Student: The target is Ribonuclease VapC from Methylobacterium.
Target sequence: MSRIYCDTNILLPAFVKEAESLRIEAWLHDPAVQPVLSDLVVLEFSATLSRLVRERRAKVDEAREVVRVFTIWRQARGRPLTITRQMFALARIIVEDATLGVRGPDALHLALLQVTGLPFATFDARLARAAAGLGLTTMEPPPL
Starting binder sequence: MNQDVFDMFMRVARHVLPVAIANASLETGEKLARAIRSALRKAKDEGHKRQLRELLRATEKFLREARRAKGL

Predicted structure:
């Protein structure tokens, strides 16, 4: 079983009907894969649903139900990752590096990766570029 | 629940049940059943209700079998 750090951007296609949705669903549920899902991912997923509410594409109680079942899935399928003060301190250093051009949440993902050494799956090109700039291992889910 | 939100819910929920079964986890199955019942009480679309009821029936079947296997 391979532990792979997953950010919110790799998870969102499983919930949006696009060509990548089937590929991501198959990969996330492959018994050989154990997704590592930090609390930052849950926060970012909740923020995505909150945006749908502000855009009047969802009601608040509906969004809460999706977050509820996502949390159950994460607890049952994923491996949690505790965010430490060290990771926040590293994220500050990363965000202050203007050559990387990343925002706070992205810097925290990168700090988590630096501390854990986990391979990283994302569809966010800016985040992937910053990870490569830090010498971190990135990957794409395999094709169907 | 609009269709996009319902699709998100169902995609996640449908993957919880196989994980609960593989882990023989009553806790996960019970949490899933509660989430489905909550969504069902709020559902207005008859097609959505049908899909939620189908998943709930499968989840409840797992729970009955798992409890019986554990002597609960």
């Amino acid at each position: 079983m391979s532990r792979i750090y997953c950010d919110t951007n790799i998870l969102l296609p499983a919930f949006v009907k696009e060509a990548e949705s089937l590929r991501i669903e198959a990969w996330l549920h492959d018994p050989a894969v154990q997704p590592v899902l930090s609390d930052l991912v849950v926060l970012e997923f909740s923020a995505t649903l909150s945006r749908l509410v502000r855009e009047r594409r969802a009601k608040v109680d509906e969004a809460r139900e999706v977050v509820r079942v996502f949390t159950i899935w994460r607890q049952a399928r994923g491996r949690p990752l505790t965010i430490t003060r060290q990771m926040f301190a590293l994220a500050r250093i990363i965000v202050e590096d203007a050559t990387l051009g990343v925002r706070g949440p992205d810097a925290l993902h990168l700090a988590l990766l630096q501390v854990t050494g986990l391979p990283f799956a994302t569809f966010d090109a800016r985040l992937a570029r910053a990870a490569a700039g830090l010498g971190l291992t990135t990957m794409e889910p395999p094709p169907l | 629940m609009n269709q996009d939100v319902f699709d998100m819910f169902m995609r996640v929920a449908r993957h919880v049940l196989p994980v609960a079964i593989a882990n023989a986890s009553l806790e996960t199955g019970e949490k899933l059943a509660r989430a489905i019942r909550s969504a069902l009480r709020k559902a207005k679309d008859e097609g959505h209700k049908r899909q939620l009821r189908e998943l709930l029936r499968a989840t409840e079947k797992f729970l009955r079998e798992a409890r019986r296997a554990k002597g609960l």

Tutor: Every structure and every effect on binding we discuss is computed from models, not measured, so take each one as a prediction.

Student: Start with K42N. K42 is on the binder's second helix and forms a salt bridge with the target's E65. Does the mutation give better affinity than the working design has?

Tutor: No, the predicted affinity is about equal, so the working design stays as it is. N42 has only slight contact with E65. Asparagine carries no charge, so the salt bridge is gone, and its loss seems to cost little here.

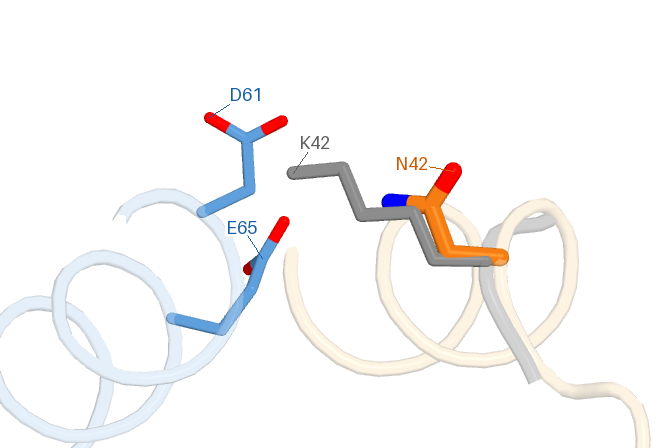
Close-up of K42N near the target's D61 and E65, with the old side chain gray, the new one orange and the target's residues blue. The close-ups each come from a single predicted structure, whose polar contacts are dashed; only those that persist from model to model count as bonds in the text.

Student: Next, F9W. F9 sits on the binder's first helix, against the target's E65, V66 and V69. Does a larger aromatic favour binding or disfavour it?

Tutor: It favours it, according to the prediction, and the F9W mutant becomes the working design. W9 lies against the same three residues, E65, V66 and V69. With the list of contacts unchanged, the contacts don't say where the gain comes from.

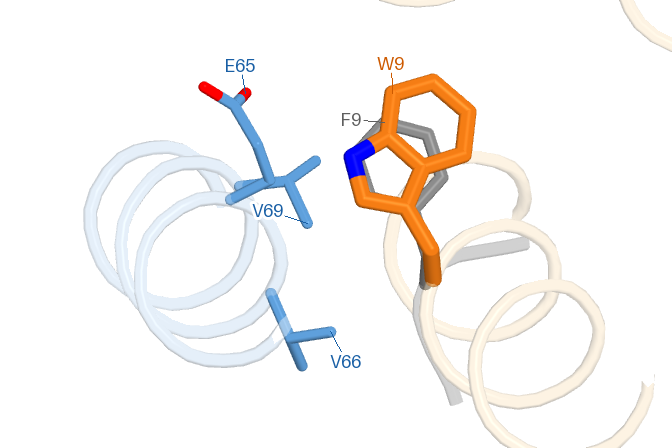
Close-up of F9W beside the target's E65, V66 and V69.

Student: M8R, then. M8 is on the same helix and touches the target's F15, V16, L49 and V66, a mostly greasy set. Does binding rise with arginine there?

Tutor: No, it is predicted to fall a long way, and the working design is kept. R8 does find partners: a hydrogen bond to S21, a salt bridge with E25, and contact with A14, F15, V16 and K17. But it leaves L49 and V66, and nearby N2, V5 and W9 each lose a contact. A likely reason is that a charged side chain is a poor substitute for a greasy one in this patch.

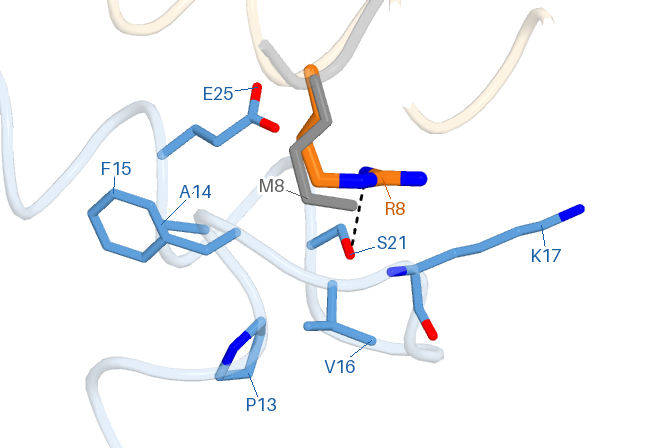
Close-up of M8R, with the old binder laid onto the new pose, near the target's F15, V16, S21 and E25.

Student: What about V5F? V5 is near the start of the first helix and touches the target's A58 and E62. Is the mutant's affinity better than the working design's?

Tutor: Yes, better affinity is predicted, and this mutant is the new working design. F5 reaches L52, V53, R56 and A63 as well as A58 and E62. Around it, M1 adds contact with E65, while N2 gives up its hydrogen bond to the backbone of R57 and makes one from its own backbone to E62. The larger greasy ring probably helps by covering more of the target's surface.

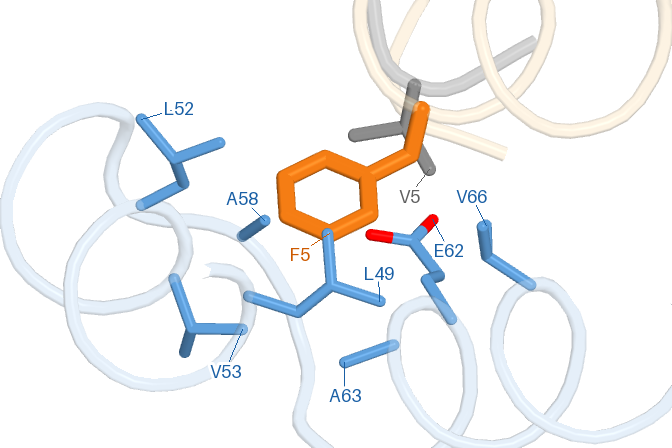
Close-up of V5F near the target's L52, V53, A58, E62 and V66.

Student: Now R11P. R11 is busy: its side chain hydrogen-bonds to the backbone of the target's P13 and A14 and to S21, forms a salt bridge with E25 and lies against F15. Would proline favour binding?

Tutor: The model says it strongly disfavours it, so R11 stays. P11 keeps only faint contact with P13 and E25, and the whole polar network is lost. Proline has no charge to offer E25, which probably accounts for some of the drop.

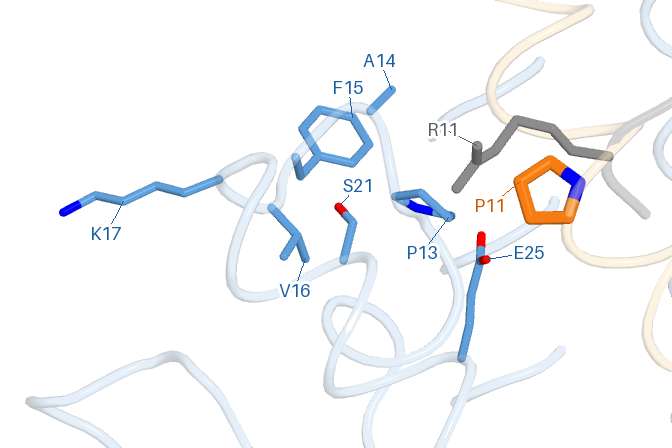
Close-up of R11P near the target's P13, A14, F15, S21 and E25.

Student: N2S next. N2 is in the loop before the first helix. It touches the target's A58, and its backbone hydrogen-bonds to E62. Does binding rise?

Tutor: No, it is expected to stay flat, and the working design doesn't change. S2 keeps the backbone bond to E62 and adds one from its side chain, but it loses A58. R11 also gains a hydrogen bond to the backbone of K17. The gains and the loss may simply offset each other.

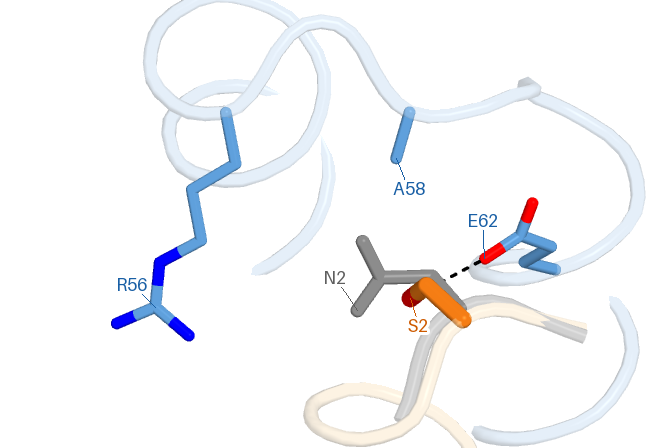
Close-up of N2S near the target's R56, A58 and E62.

Student: And N2Y, at the same loop position, with the same A58 and E62 contacts at stake? Does the big ring improve affinity?

Tutor: No, the computed affinity is poorer, and N2 remains. Y2 moves over to V16 and gives up both A58 and the backbone bond to E62. The neighbouring M1 also loses E62 and E65. The ring is probably too bulky for the place where asparagine sat.

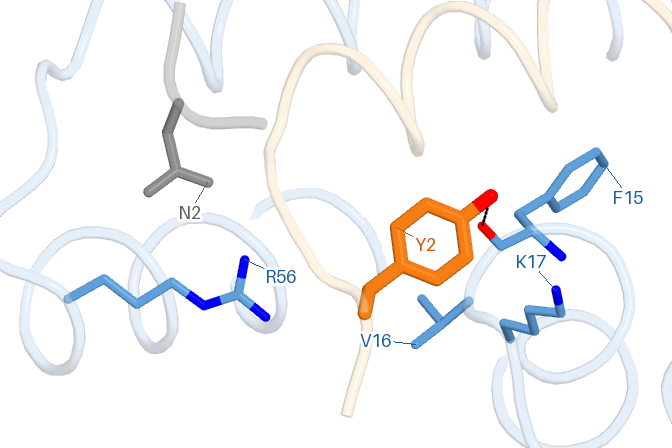
Close-up of N2Y, with the old binder laid onto the new pose, near the target's F15, V16, K17 and R56.

Student: Here is a triple mutant: M1H, F5L and R11S. M1 touches the target's E62 and E65, F5 covers the patch from L52 to A63, and R11 has its polar network around E25. Do the three together favour binding?

Tutor: They disfavour it in the prediction, so none is carried forward. H1 has no steady contact with the target. L5 keeps A58, E62 and A63 and gains V66, but loses L52, V53 and R56. S11 still bonds to the backbone of A14 and touches F15, but S21 and the salt bridge with E25 are gone. The mutations came together, so the loss can't be pinned on any one of them.

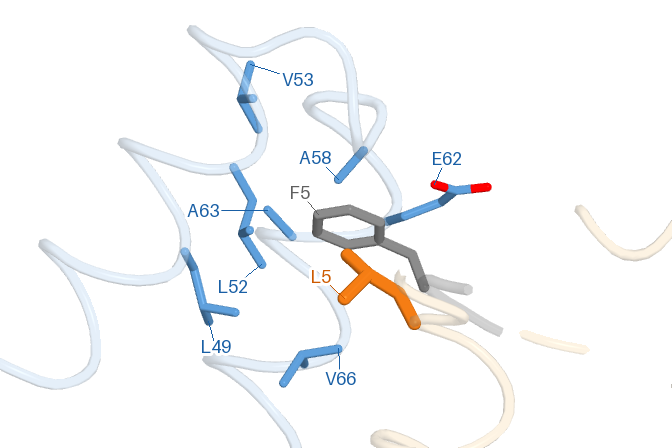
Close-up of F5L, one of the three mutations, near the target's L52, V53, A58, E62 and V66.

Student: Another triple: W9N, V16I and S38H. W9 lies against the target's E65, V66 and V69, V16 against I72 and W73, and S38, on the second helix, only grazes R68. Does binding rise?

Tutor: Yes, it is predicted to rise, and this mutant becomes the working design. N9 keeps only V69, I16 holds on to I72 and W73, and H38 now hydrogen-bonds to R68 and rests against it. The whole pose shifts too: D4 swaps a salt bridge with R56 for one with K17, and F5 trades L52 for V16. With so much moving at once, no single mutation can take the credit.

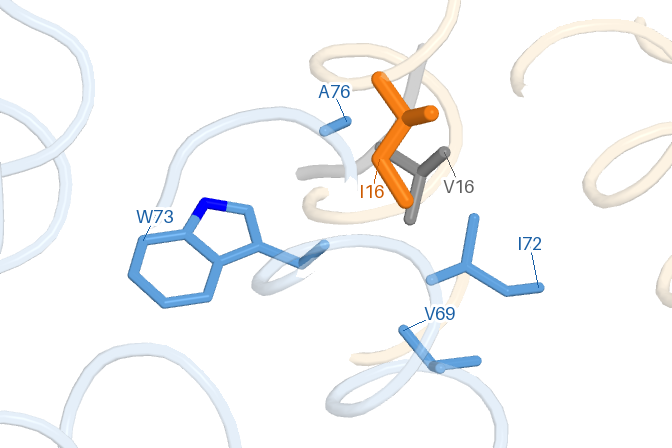
Close-up of V16I, one of the three mutations, near the target's V69, I72, W73 and A76.

Student: V19N. V19 is further along the first helix, against the target's A76 and R77. Does asparagine there give better affinity?

Tutor: No, much poorer affinity is predicted, and V19 stays. The model doesn't settle on a reliable placement for this mutant, so there are no new contacts to read. Putting a polar side chain where a greasy one was buried against the target is a plausible cause.

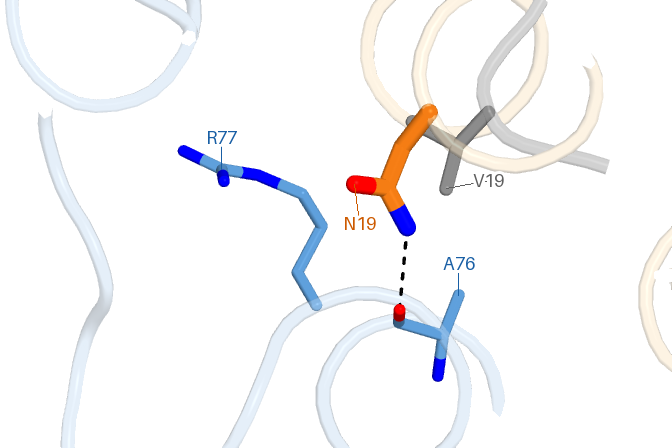
Close-up of V19N near the target's A76 and R77.

Student: I16N makes a similar swap one helical turn earlier, where I16 touches the target's I72 and W73. Is it favourable?

Tutor: Unfavourable, and by a wide margin in the prediction, so I16 is kept. Again the model gives no placement worth trusting, so N16's contacts are unknown. Asparagine is polar and probably suits the greasy surface of I72 and W73 badly.

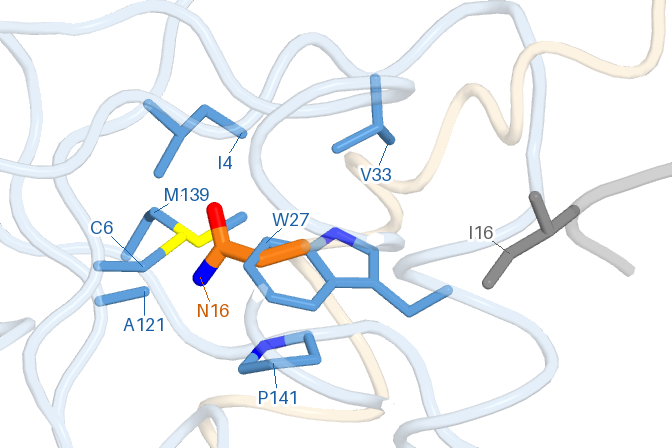
Close-up of I16N, with the variant laid onto the earlier design's pose, near the target's W27, V33 and M139.

Student: D4N. D4 is at the start of the first helix, touching the target's K17 and forming a salt bridge with it. Does binding rise without the charge?

Tutor: No, the prediction is flat, and the working design is unchanged. N4 still rests against K17, only without the salt bridge. That charge pair seems to add little.

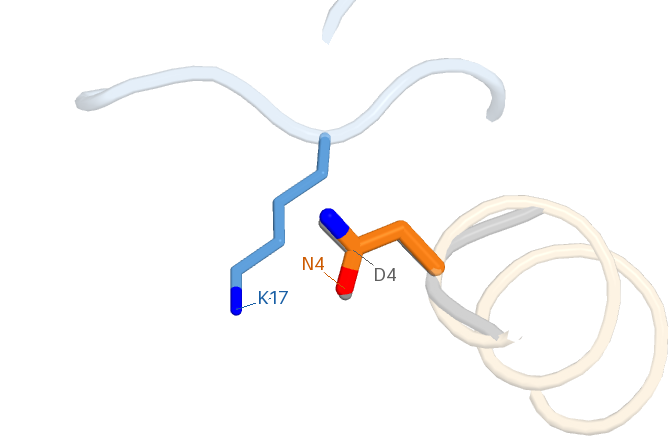
Close-up of D4N beside the target's K17.

Student: L32F, on the second helix. L32 has only marginal contact with the target's I72. Does phenylalanine give better affinity?

Tutor: No, far poorer affinity is predicted, and L32 stays. The model finds no dependable pose. L32 had almost no contact to lose, so the interface doesn't explain this. The larger ring may upset packing within the binder itself, but that is a guess.

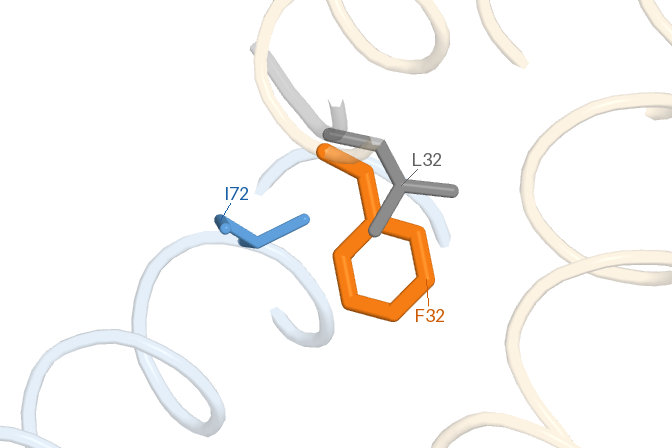
Close-up of L32F near the target's I72.

Student: Back to position 4 with D4H. D4 still has its contact and salt bridge with the target's K17. Does histidine favour binding?

Tutor: It is predicted to disfavour it, so D4 remains. H4 still touches K17, and H15 gains contact and a hydrogen bond with E25, but F5 loses V16. D4N also gave up the salt bridge, at no clear cost, so that loss alone is a weak explanation. The change at F5 may matter more.

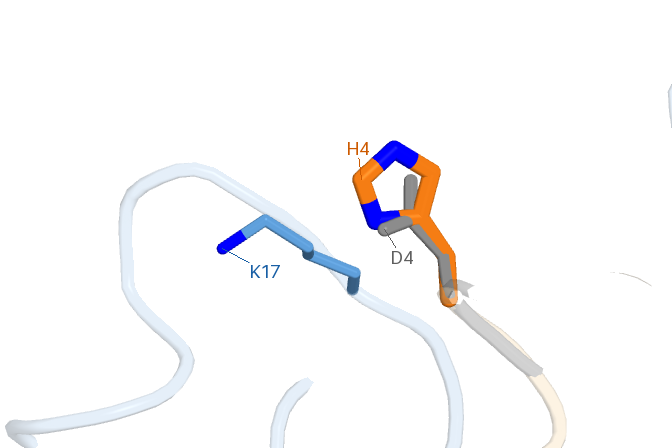
Close-up of D4H beside the target's K17.

Student: N23E. N23 is towards the end of the first helix and just grazes the target's A76. Does binding rise?

Tutor: No, it is predicted to fall sharply, and N23 is kept. E23 grazes A76 just as N23 did, so the contacts don't explain the size of the drop.

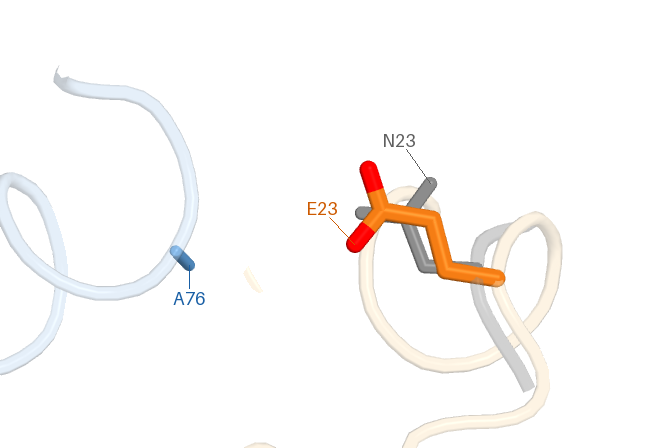
Close-up of N23E near the target's A76.

Student: N9F puts the starting residue back at position 9. N9 touches only the target's V69. Does the aromatic improve affinity now?

Tutor: No, the predicted affinity is poorer, and N9 stays. F9 regains E65 and V66 alongside V69, yet D4 goes back from K17 to R56, and F5 from V16 to L52. More contact at position 9 seems to come at the expense of the shifted pose.

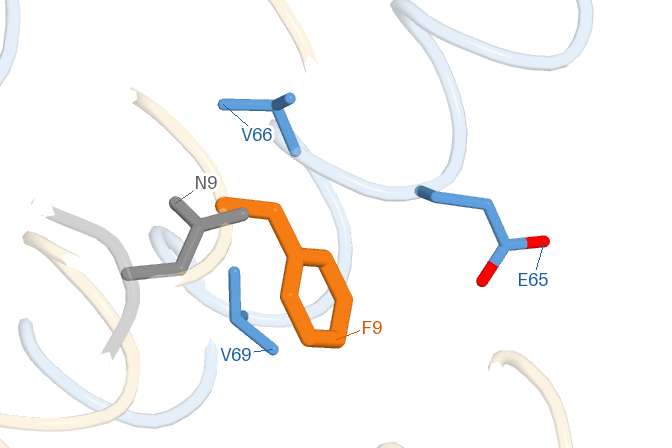
Close-up of N9F beside the target's E65, V66 and V69.

Student: H15Y. H15 is midway along the first helix, against the target's H29. Does tyrosine favour binding or disfavour it?

Tutor: Neither, as far as the prediction shows, so the working design keeps H15. Y15 touches H29, W73 and R77 and hydrogen-bonds to R77, while V19 loses its own contact with R77. The new contacts may partly replace old ones.

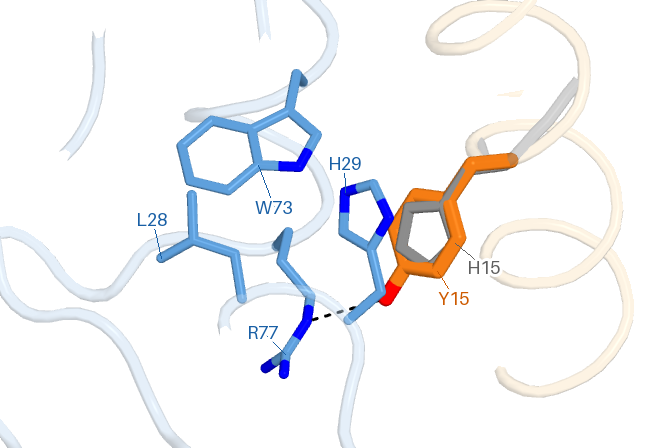
Close-up of H15Y near the target's L28, H29, W73 and R77.

Student: F5D. F5 lies against the target's V16, A58, E62 and V66. Does binding rise with an acid there?

Tutor: No, a large fall is predicted, and F5 stays. No trustworthy pose comes out, so D5's contacts can't be read. A negative charge is likely to sit badly among greasy residues and close to the acidic E62.

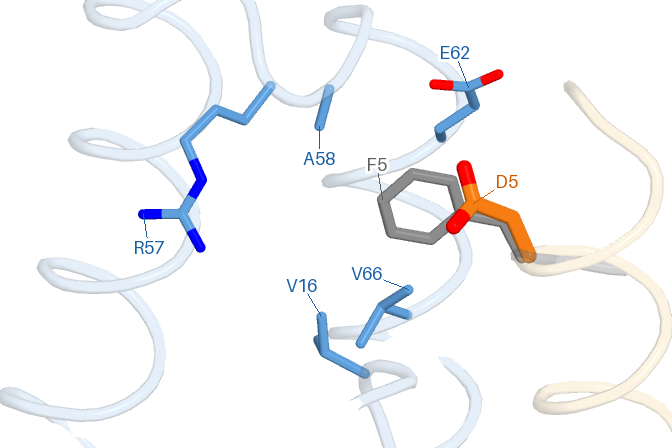
Close-up of F5D, with the variant laid onto the earlier design's pose, near the target's V16, A58, E62 and V66.

Student: Which design is the overall best, then?

Tutor: The mutant that brought in W9N, V16I and S38H together, on top of V5F. It differs from the start by V5F, F9N, V16I and S38H, and its predicted affinity is far better.
Final binder sequence: MNQDFFDMNMRVARHILPVAIANASLETGEKLARAIRHALRKAKDEGHKRQLRELLRATEKFLREARRAKGL

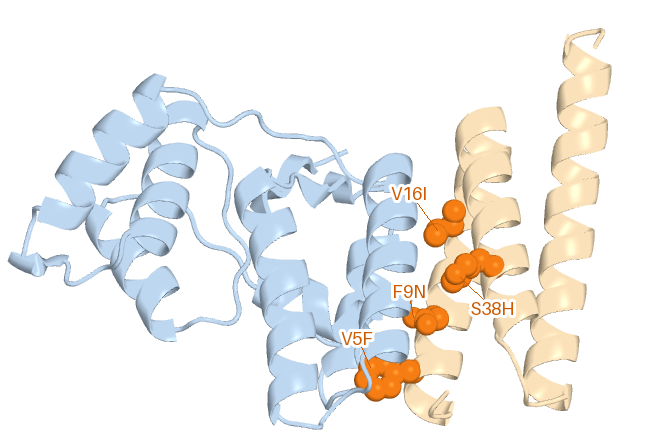
The whole final complex, with the target pale blue, the binder pale orange and the side chains that differ from the start shown as orange spheres.

Student: So what does this target want from a binder?

Tutor: The predictions favor a first helix with a greasy face. Position 5 wants a large greasy side chain against the target's A58, E62 and V66: phenylalanine beats valine, and aspartate fails badly. Position 8 wants methionine rather than a charge. Positions 16 and 19 want greasy side chains against I72, W73 and A76, and asparagine is very costly at either.

Position 11 favors arginine, which can pair with E25. Proline is very poor there, while serine was tried only in a losing group. H38's bond to R68 looks useful, but it arrived with other changes, so its share is unknown.

Some positions are tolerant. The salt bridges from D4 and K42 appear dispensable, though histidine at 4 does worse than asparagine. Position 2 accepts serine but not bulky tyrosine, and position 15 takes histidine or tyrosine. Position 9 depends on the pose: tryptophan beat phenylalanine early on, yet asparagine beats phenylalanine in the final design.

Avoid polar or charged side chains on the greasy face, and don't assume that a residue with little target contact is free to change: L32F and N23E are both predicted to be very damaging, for reasons the interface doesn't show.